Student: The target is an RNA 2',3'-cyclic phosphodiesterase from unclassified Lentisphaerota: MNRSDPKLRLFIALEIPSELKKAITQYEKEIPYWRFCRELHLTMRFIGDTPAGKLDSLLDGFENGLREPRKVRFTPVGYGFNPSEKRAGSLCLKMQCSHAMQELKDKVDDIVLNALGLPKETRSFQPHITLIRFRKPPNPLDLSRLKKWGDAFPKLPEPFASKIILFQSELTRDGAVHTALSEQELDYL

The starting nanobody, numbered sequentially, is: QVQLQESGGGLVQPGGSLRLSCAASGSISSLSIVGWYRQAPGKQRELVAAIFDIGSTIYADSVKGRFTISRDNAKNTVYLQMNSLKPEDTAVYYCTARPKGQLSLYWGQGTQVTVSS

Structure prediction before any mutation:
């Protein structure tokens, strides 16, 4: 039986620095009845199912294509529901898409295109950190409470991004589990 | 330039176990991936297992739960523990490695694993 390489579900994301993660987690305690995401990240690019045989090309681009990037600051700008409040699948913390953030996104997209032949995503890049994933849209009372919580969002630290990570995602009965396959430092000072 | 030397292959009965070793000429911490491919006669090479420099592992579906890849940085050696072997696991097993920041993928010479009654 000829079998192809195993398929890996991949994405590339920024690691959330500890001071920002701690501040987010502390604010989440104000609404303790919600199941917040345990592993926070800012997705730069979804890749999806990828033959393991393509990893060498992807890793080459990932290791070499992100050298000496312009520093990327996390700048929270507010909360939001995706795709909408009426059909909320998730609650997220939106981030400013600075010039440096967009440049890093473009480099990541080029790496993916060159290694895998996957074109750039057609939708504009809207950086965000997912805080809650809903199994079904919240009822109106819960939605109102989440909106009030989000509107009172405190001023958060604005650290620089320090790591970009190639993740494998596996779906389990208890949700997605992410495993880092490779990491690159973004600050070389 | 990385040189890879496999060992530990042989003939084993179904249900048996083998441990393959791959000794590297340089530090394995400088390798982004070390892995095992296999090839049966007339078949395409397929990935069996790989271990990344940060410690994460991946496995082919056909070997999950039966094979375990591991490494010993002090010995510059990567291991493939193969349990519950099946005739379908019969192949030449190749150690492979990719140095960080390089395009080259290096291959060992291969070691034969035969699972037969």
């Amino acid at each position: 039986m000829n079998r192809s390489d195993p398929k890996l579900r991949l994405f590339i994301a920024l690691e959330i620095p500890s001071e920002l993660k701690k501040a987010i987690t502390q604010y989440e305690k104000e609404i303790p009845y919600w199941r917040f995401c345990r592993e926070l990240h800012l997705t730069m690019r979804f890749i999806g199912d990828t033959p393991a045989g393509k990893l060498d090309s992807l890793l080459d681009g990932f290791e070499n294509g992100l050298r000496e990037p312009r520093k990327v600051r996390f700048t929270p700008v507010g909360y939001g529901f995706n795709p909408s409040e009426k059909r909320a699948g998730s609650l997220c913390l939106k981030m400013q898409c600075s010039h440096a953030m967009q440049e890093l996104k473009d480099k990541v997209d080029d790496i993916v295109l060159n290694a895998l032949g996957l074109p750039k995503e057609t939708r504009s890049f809207q950086p965000h950190i997912t805080l809650i994933r809903f199994r079904k849209p919240p009822n109106p009372l819960d939605l109102s409470r989440l909106k009030k919580w989000g509107d009172a969002f405190p001023k958060l630290p604005e650290p620089f991004a320090s790591k970009i990570i190639l993740f494998q995602s596996e779906l389990t009965r208890d949700g997605a589990v992410h495993t880092a396959l490779s990491e690159q430092e973004l600050d070389y000072l | 330039q990385v040189q890879l030397q496999e060992s530990g292959g042989g003939l084993v009965q179904p249900g048996g176990s083998l441990r393959l070793s791959c000794a590297a000429s340089g530090s394995i911490s400088s390798l982004s991936i070390v892995g095992w491919y296999r090839q049966a006669p007339g078949k395409q090479r397929e990935l069996v297992a790989a271990i990344f420099d940060i410690g994460s592992t991946i496995y082919a579906d056909s070997v999950k739960g039966r094979f375990t890849i591991s490494r010993d940085n002090a010995k510059n050696t990567v291991y493939l523990q193969m349990n519950s072997l099946k005739p379908e696991d019969t192949a030449v097993y190749y150690c492979t490695a990719r140095p960080k920041g390089q395009l080259s993928l290096y291959w060992g010479q291969g070691t034969q694993v035969t699972v037969s009654s």

Tutor: All structures and binding outcomes here are computed predictions rather than measurements.

Student: Does the S32G, R98Y mutant gain or lose affinity against the starting design?

Tutor: It loses a great deal of predicted affinity. Binder Ser32 only grazes target Glu63, but binder Arg98 forms salt bridges with target Asp60 and Glu63. Tyrosine cannot replace that charge, a likely cause, although the mutant has no reliable pose to check.

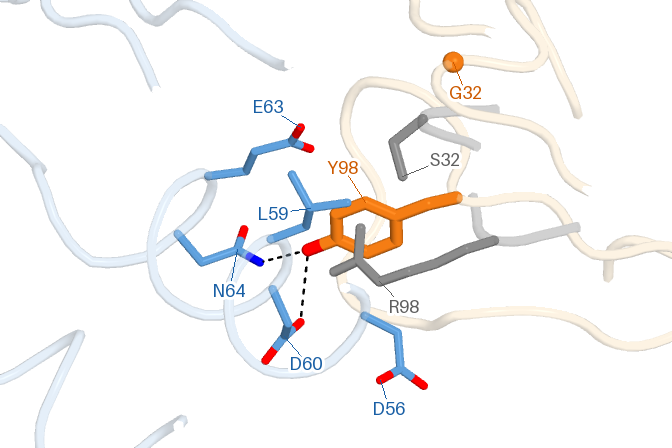
R98Y and S32G near target Asp60 and Glu63, with old side chains gray, new ones orange and target residues blue. Here and below, any dashes link polar atoms that lie close in one sampled model; only those that persist from model to model count as bonds in the text.

Student: Do F52L, S56D, Y59H and L105I make the binder stickier?

Tutor: No, far less sticky in the model, and its placement becomes uncertain. Binder Phe52 rests against target Leu55, Leu59 and Leu181, while binder Ser56 hydrogen-bonds to the target's Ala180 backbone. The other two positions make little contact. Leucine may cover that hydrophobic patch poorly, but no mutation can be singled out.

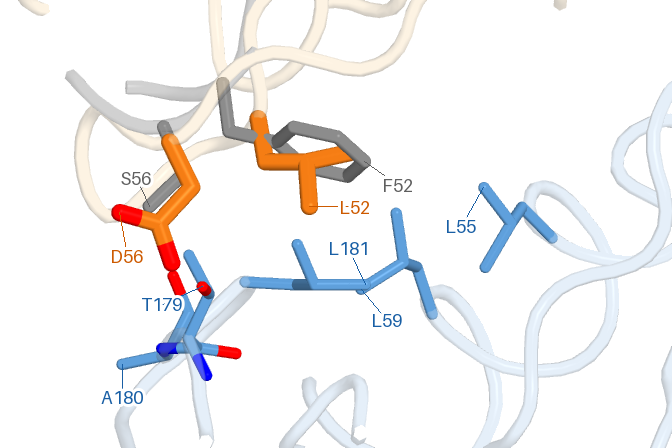
F52L and S56D, overlaid on the earlier pose, near target Leu55, Leu59, Ala180 and Leu181.

Student: Are S32R, I33E, R98F and G101Y predicted to strengthen or weaken binding?

Tutor: To weaken it sharply, leaving no dependable pose. The binder gives up Arg98's charge, and an acid replaces its Ile33 beside hydrophobic target Leu59. Either could hurt, as could added bulk at binder Ser32 and Gly101, both near target Glu63.

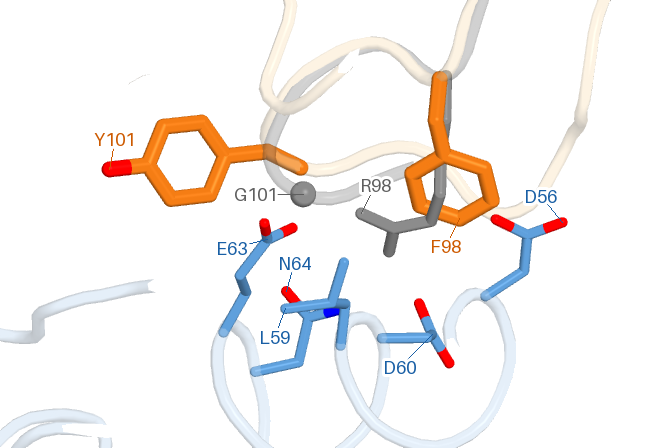
R98F and G101Y, overlaid on the earlier pose, near target Asp60, Glu63 and Asn64.

Student: Does F52G with G101K improve binding, or is it a liability?

Tutor: It's a major predicted liability. Binder Gly101 hydrogen-bonds to target Glu63 through its backbone, which lysine could in principle also do. Removing the binder's Phe52 ring from the target's leucines seems the likelier problem, though the new contacts are unresolved.

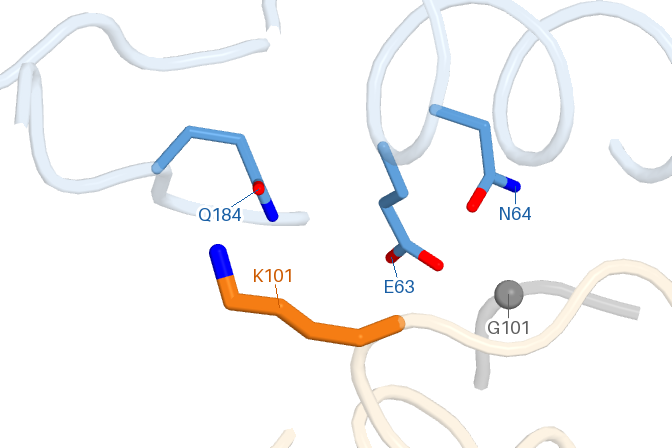
G101K near target Glu63, Asn64 and Gln184.

Student: Would you keep the I54L mutant or drop it?

Tutor: Drop it; predicted binding suffers. Binder Ile54 lies against target Ala180, Leu181 and Ser182, and the mutant cannot be placed confidently. Leucine is similarly hydrophobic but branches farther from the backbone, which suggests that shape matters here.

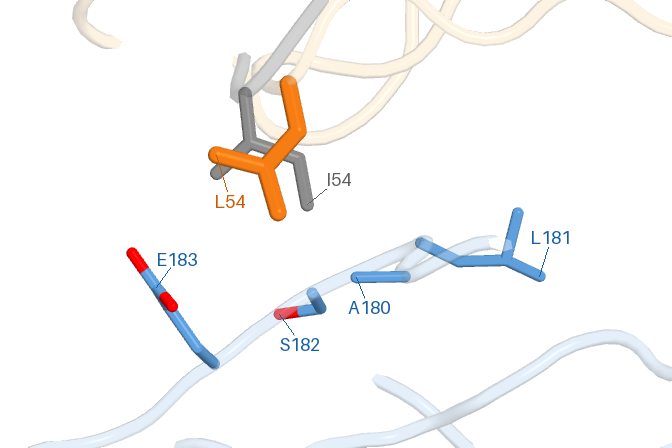
I54L beside target Ala180 through Glu183.

Student: Does R98Q gain or lose affinity?

Tutor: It loses heavily in the prediction, with no convincing pose. Binder Arg98 leans on target Asp56, Leu59 and Asp60 besides making its salt bridges. Glutamine is polar but shorter and neutral, so this single mutation suggests that the acidic helix needs arginine's charge, reach or both.

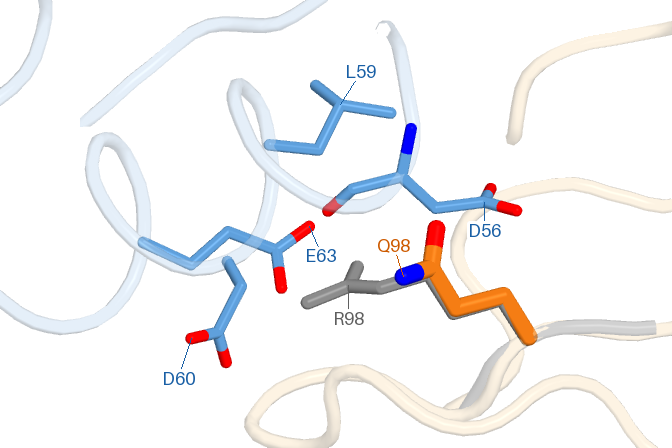
R98Q, overlaid on the earlier pose, near target Asp56, Leu59, Asp60 and Glu63.

Student: Do I54T and G101R make the binder stickier?

Tutor: Yes, it's predicted to be stickier, and becomes the best design so far. Binder Thr54 branches near the backbone like isoleucine, keeps its contacts and adds a hydrogen bond to the target's Ala180 backbone. Binder Arg101 retains the bond to target Glu63, adds one to that residue's backbone and meets target Asn64. It also approaches the like-charged target Arg67, and binder Arg98 loses its packing against target Asp60. Either mutation could supply the gain.

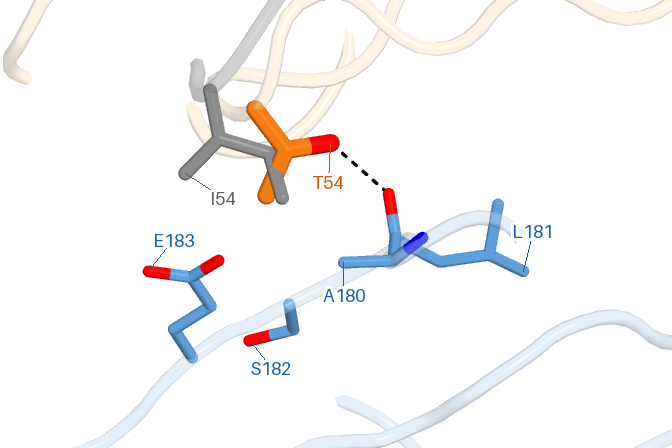
I54T beside target Ala180 through Glu183.

Student: On that new background, is D53G predicted to strengthen or weaken binding?

Tutor: To weaken it greatly, with no trustworthy pose. Binder Asp53 only brushes target Leu181, so contacts don't explain this. Glycine might loosen the CDR2 loop that holds binder Phe52 and Thr54.

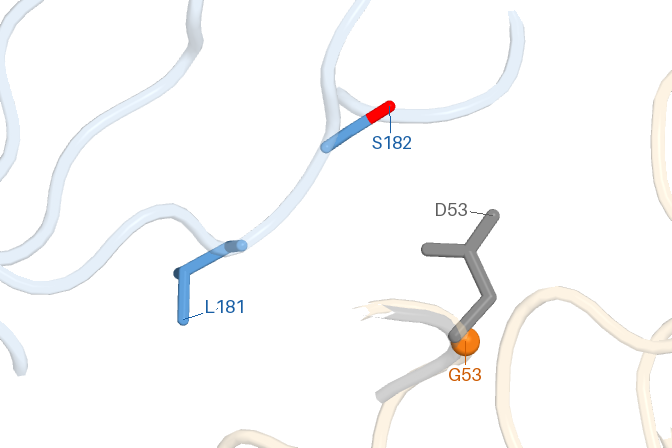
D53G near target Leu181 and Ser182.

Student: Is K100H an improvement or a liability?

Tutor: A liability, by prediction. Binder Lys100 hardly reaches target Glu63, whereas histidine hydrogen-bonds to it. Histidine is mostly neutral, so perhaps positive charge near this acidic surface is worth more than the new bond.

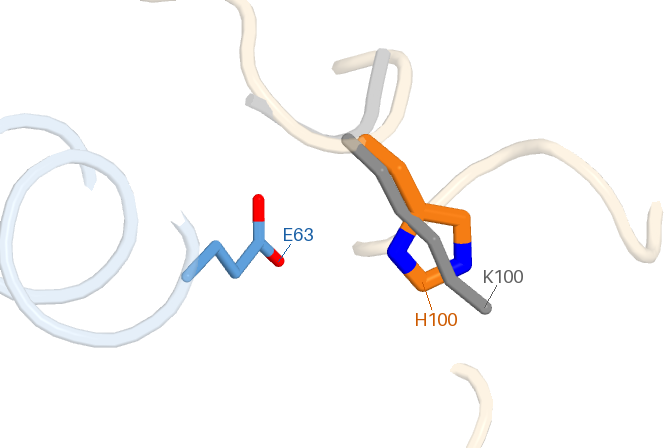
K100H beside target Glu63.

Student: Would you keep S56G or drop it?

Tutor: Keep it; modelled binding improves, making this the best design so far. Binder Ser56's hydrogen bond to the target's Ala180 backbone disappears, and glycine merely skims target Thr179 and Ala180. However, binder Thr54 gains contact with target Glu183. Removing the side chain may let the loop settle better against the strand.

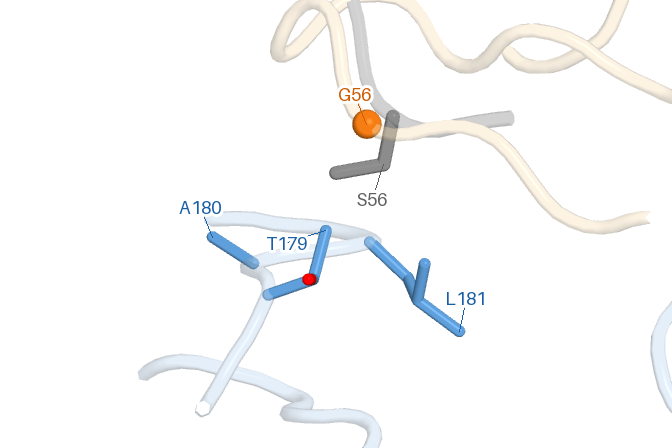
S56G near target Thr179, Ala180 and Leu181.

Student: Does adding I33M, T57I, K100R and L105P gain or lose affinity?

Tutor: It gains predicted affinity, so all four join the best design so far. Binder Pro105 sits against target Asp56, which leucine only grazed. Binder Met33 gives up isoleucine's packing against target Leu59, while binder Ile57 and Arg100 remain peripheral.

Elsewhere, binder Leu47 meets target Ala52 and binder Arg98 regains a salt bridge to target Asp60, though binder Asp61 nears the like-charged target Glu170. The gain may reflect a small overall repositioning, and no single mutation earns the credit.

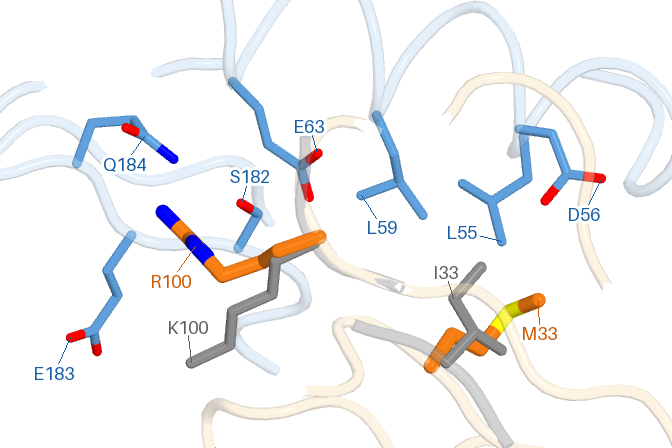
I33M and K100R with target Leu55, Asp56, Leu59, Glu63, Glu183 and Gln184.

Student: Do S32A, F52H, I57L and Q102E make it stickier?

Tutor: No, the prediction is far less sticky, with the pose in doubt. Polar histidine replaces binder Phe52 against target Leu55 and Leu181, and an acid replaces binder Gln102 near target Asp60 and Glu63. Both look unfavorable, though their effects cannot be separated from the milder changes at the edge.

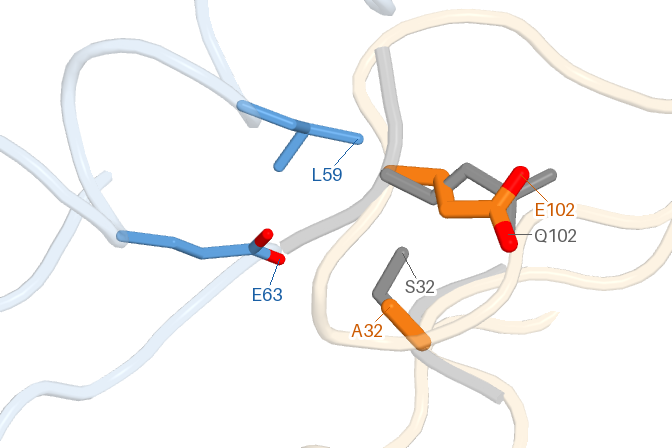
Q102E and S32A, overlaid on the earlier pose, near target Leu59 and Glu63.

Student: Are D53Y and R98G predicted to strengthen or weaken binding?

Tutor: To weaken it severely. Where aspartate made scant contact, binder Tyr53 hydrogen-bonds to target Ser182 and the Glu183 backbone. The binder's Gln102 backbone also bonds to target Asp60. But binder Gly98 holds none of arginine's packing or salt bridges, a loss that probably outweighs those additions.

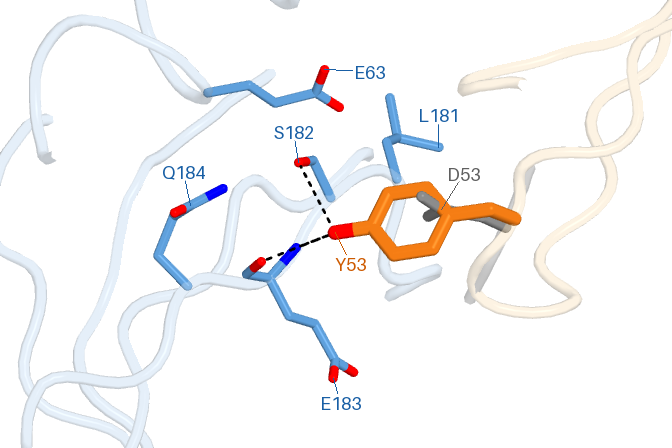
D53Y with target Glu63 and Leu181 through Gln184.

Student: Do T54D and R100K improve binding, or are they a liability?

Tutor: They're a large computed liability, and no clear pose emerges. R100K restores the earlier lysine at a marginal contact. T54D seems more suspect, since it puts a negative charge where binder Thr54 nestles against the target strand, including acidic Glu183.

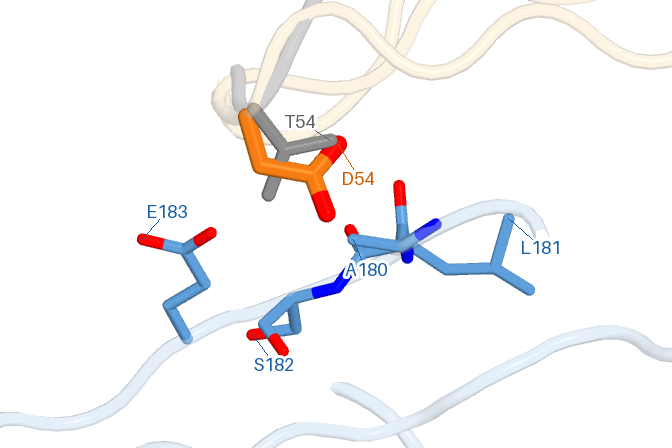
T54D, overlaid on the earlier pose, beside target Ala180 through Glu183.

Student: Would you keep or drop the F52W, R98G mutant?

Tutor: Drop it; expected binding suffers badly, and its placement is unreliable. Binder Arg98's salt bridges are again removed, and tryptophan may crowd the spot binder Phe52 fills beside target Leu55 and Leu181. Losing arginine could suffice, so this says little about tryptophan.

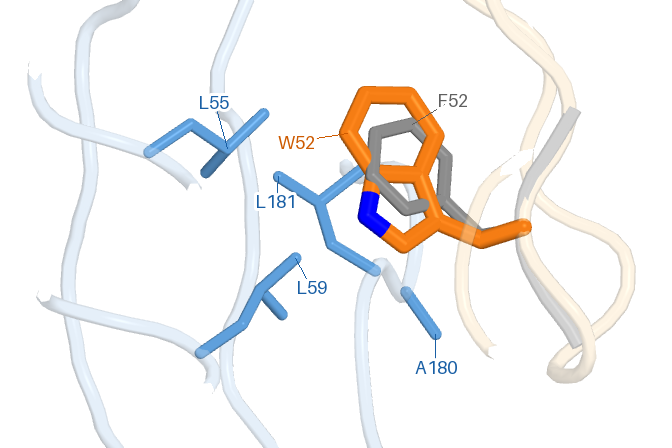
F52W, overlaid on the earlier pose, near target Leu55, Leu59 and Leu181.

Student: Which design is best overall?

Tutor: The one carrying I33M, I54T, S56G, T57I, K100R, G101R and L105P. It has a confidently modelled interface and is predicted to bind far better than the start: QVQLQESGGGLVQPGGSLRLSCAASGSISSLSMVGWYRQAPGKQRELVAAIFDTGGIIYADSVKGRFTISRDNAKNTVYLQMNSLKPEDTAVYYCTARPRRQLSPYWGQGTQVTVSS

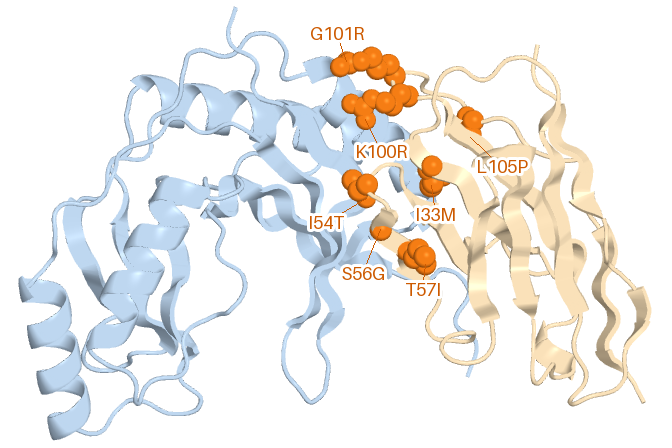
The whole final complex, with the target pale blue, the binder pale orange and side chains that differ from the start as orange spheres.

Student: What does this target want from a binder?

Tutor: The predictions favor a long, positive side chain at binder position 98, where arginine pairs with target Asp60 and Glu63. They also favor keeping binder Phe52's hydrophobic ring against target Leu55 and Leu181, although its replacements all come with other mutations.

Along the target's Ala180 strand, they favor a binder residue branched near the backbone at 54, such as hydrogen-bonding threonine, and glycine at 56. Binder Arg101, Leu103 and Pro105 line the acidic helix, with their individual worth unresolved. Binder Leu47 and Ile58 add hydrophobic contacts, and binder Lys64 pairs with target Glu170.

On the binder, the predictions argue against replacing Arg98, and against glycine at 53, leucine at 54 or histidine at 100. More tentatively, they disfavor smaller or polar residues at 52 and new acids facing this already acidic surface.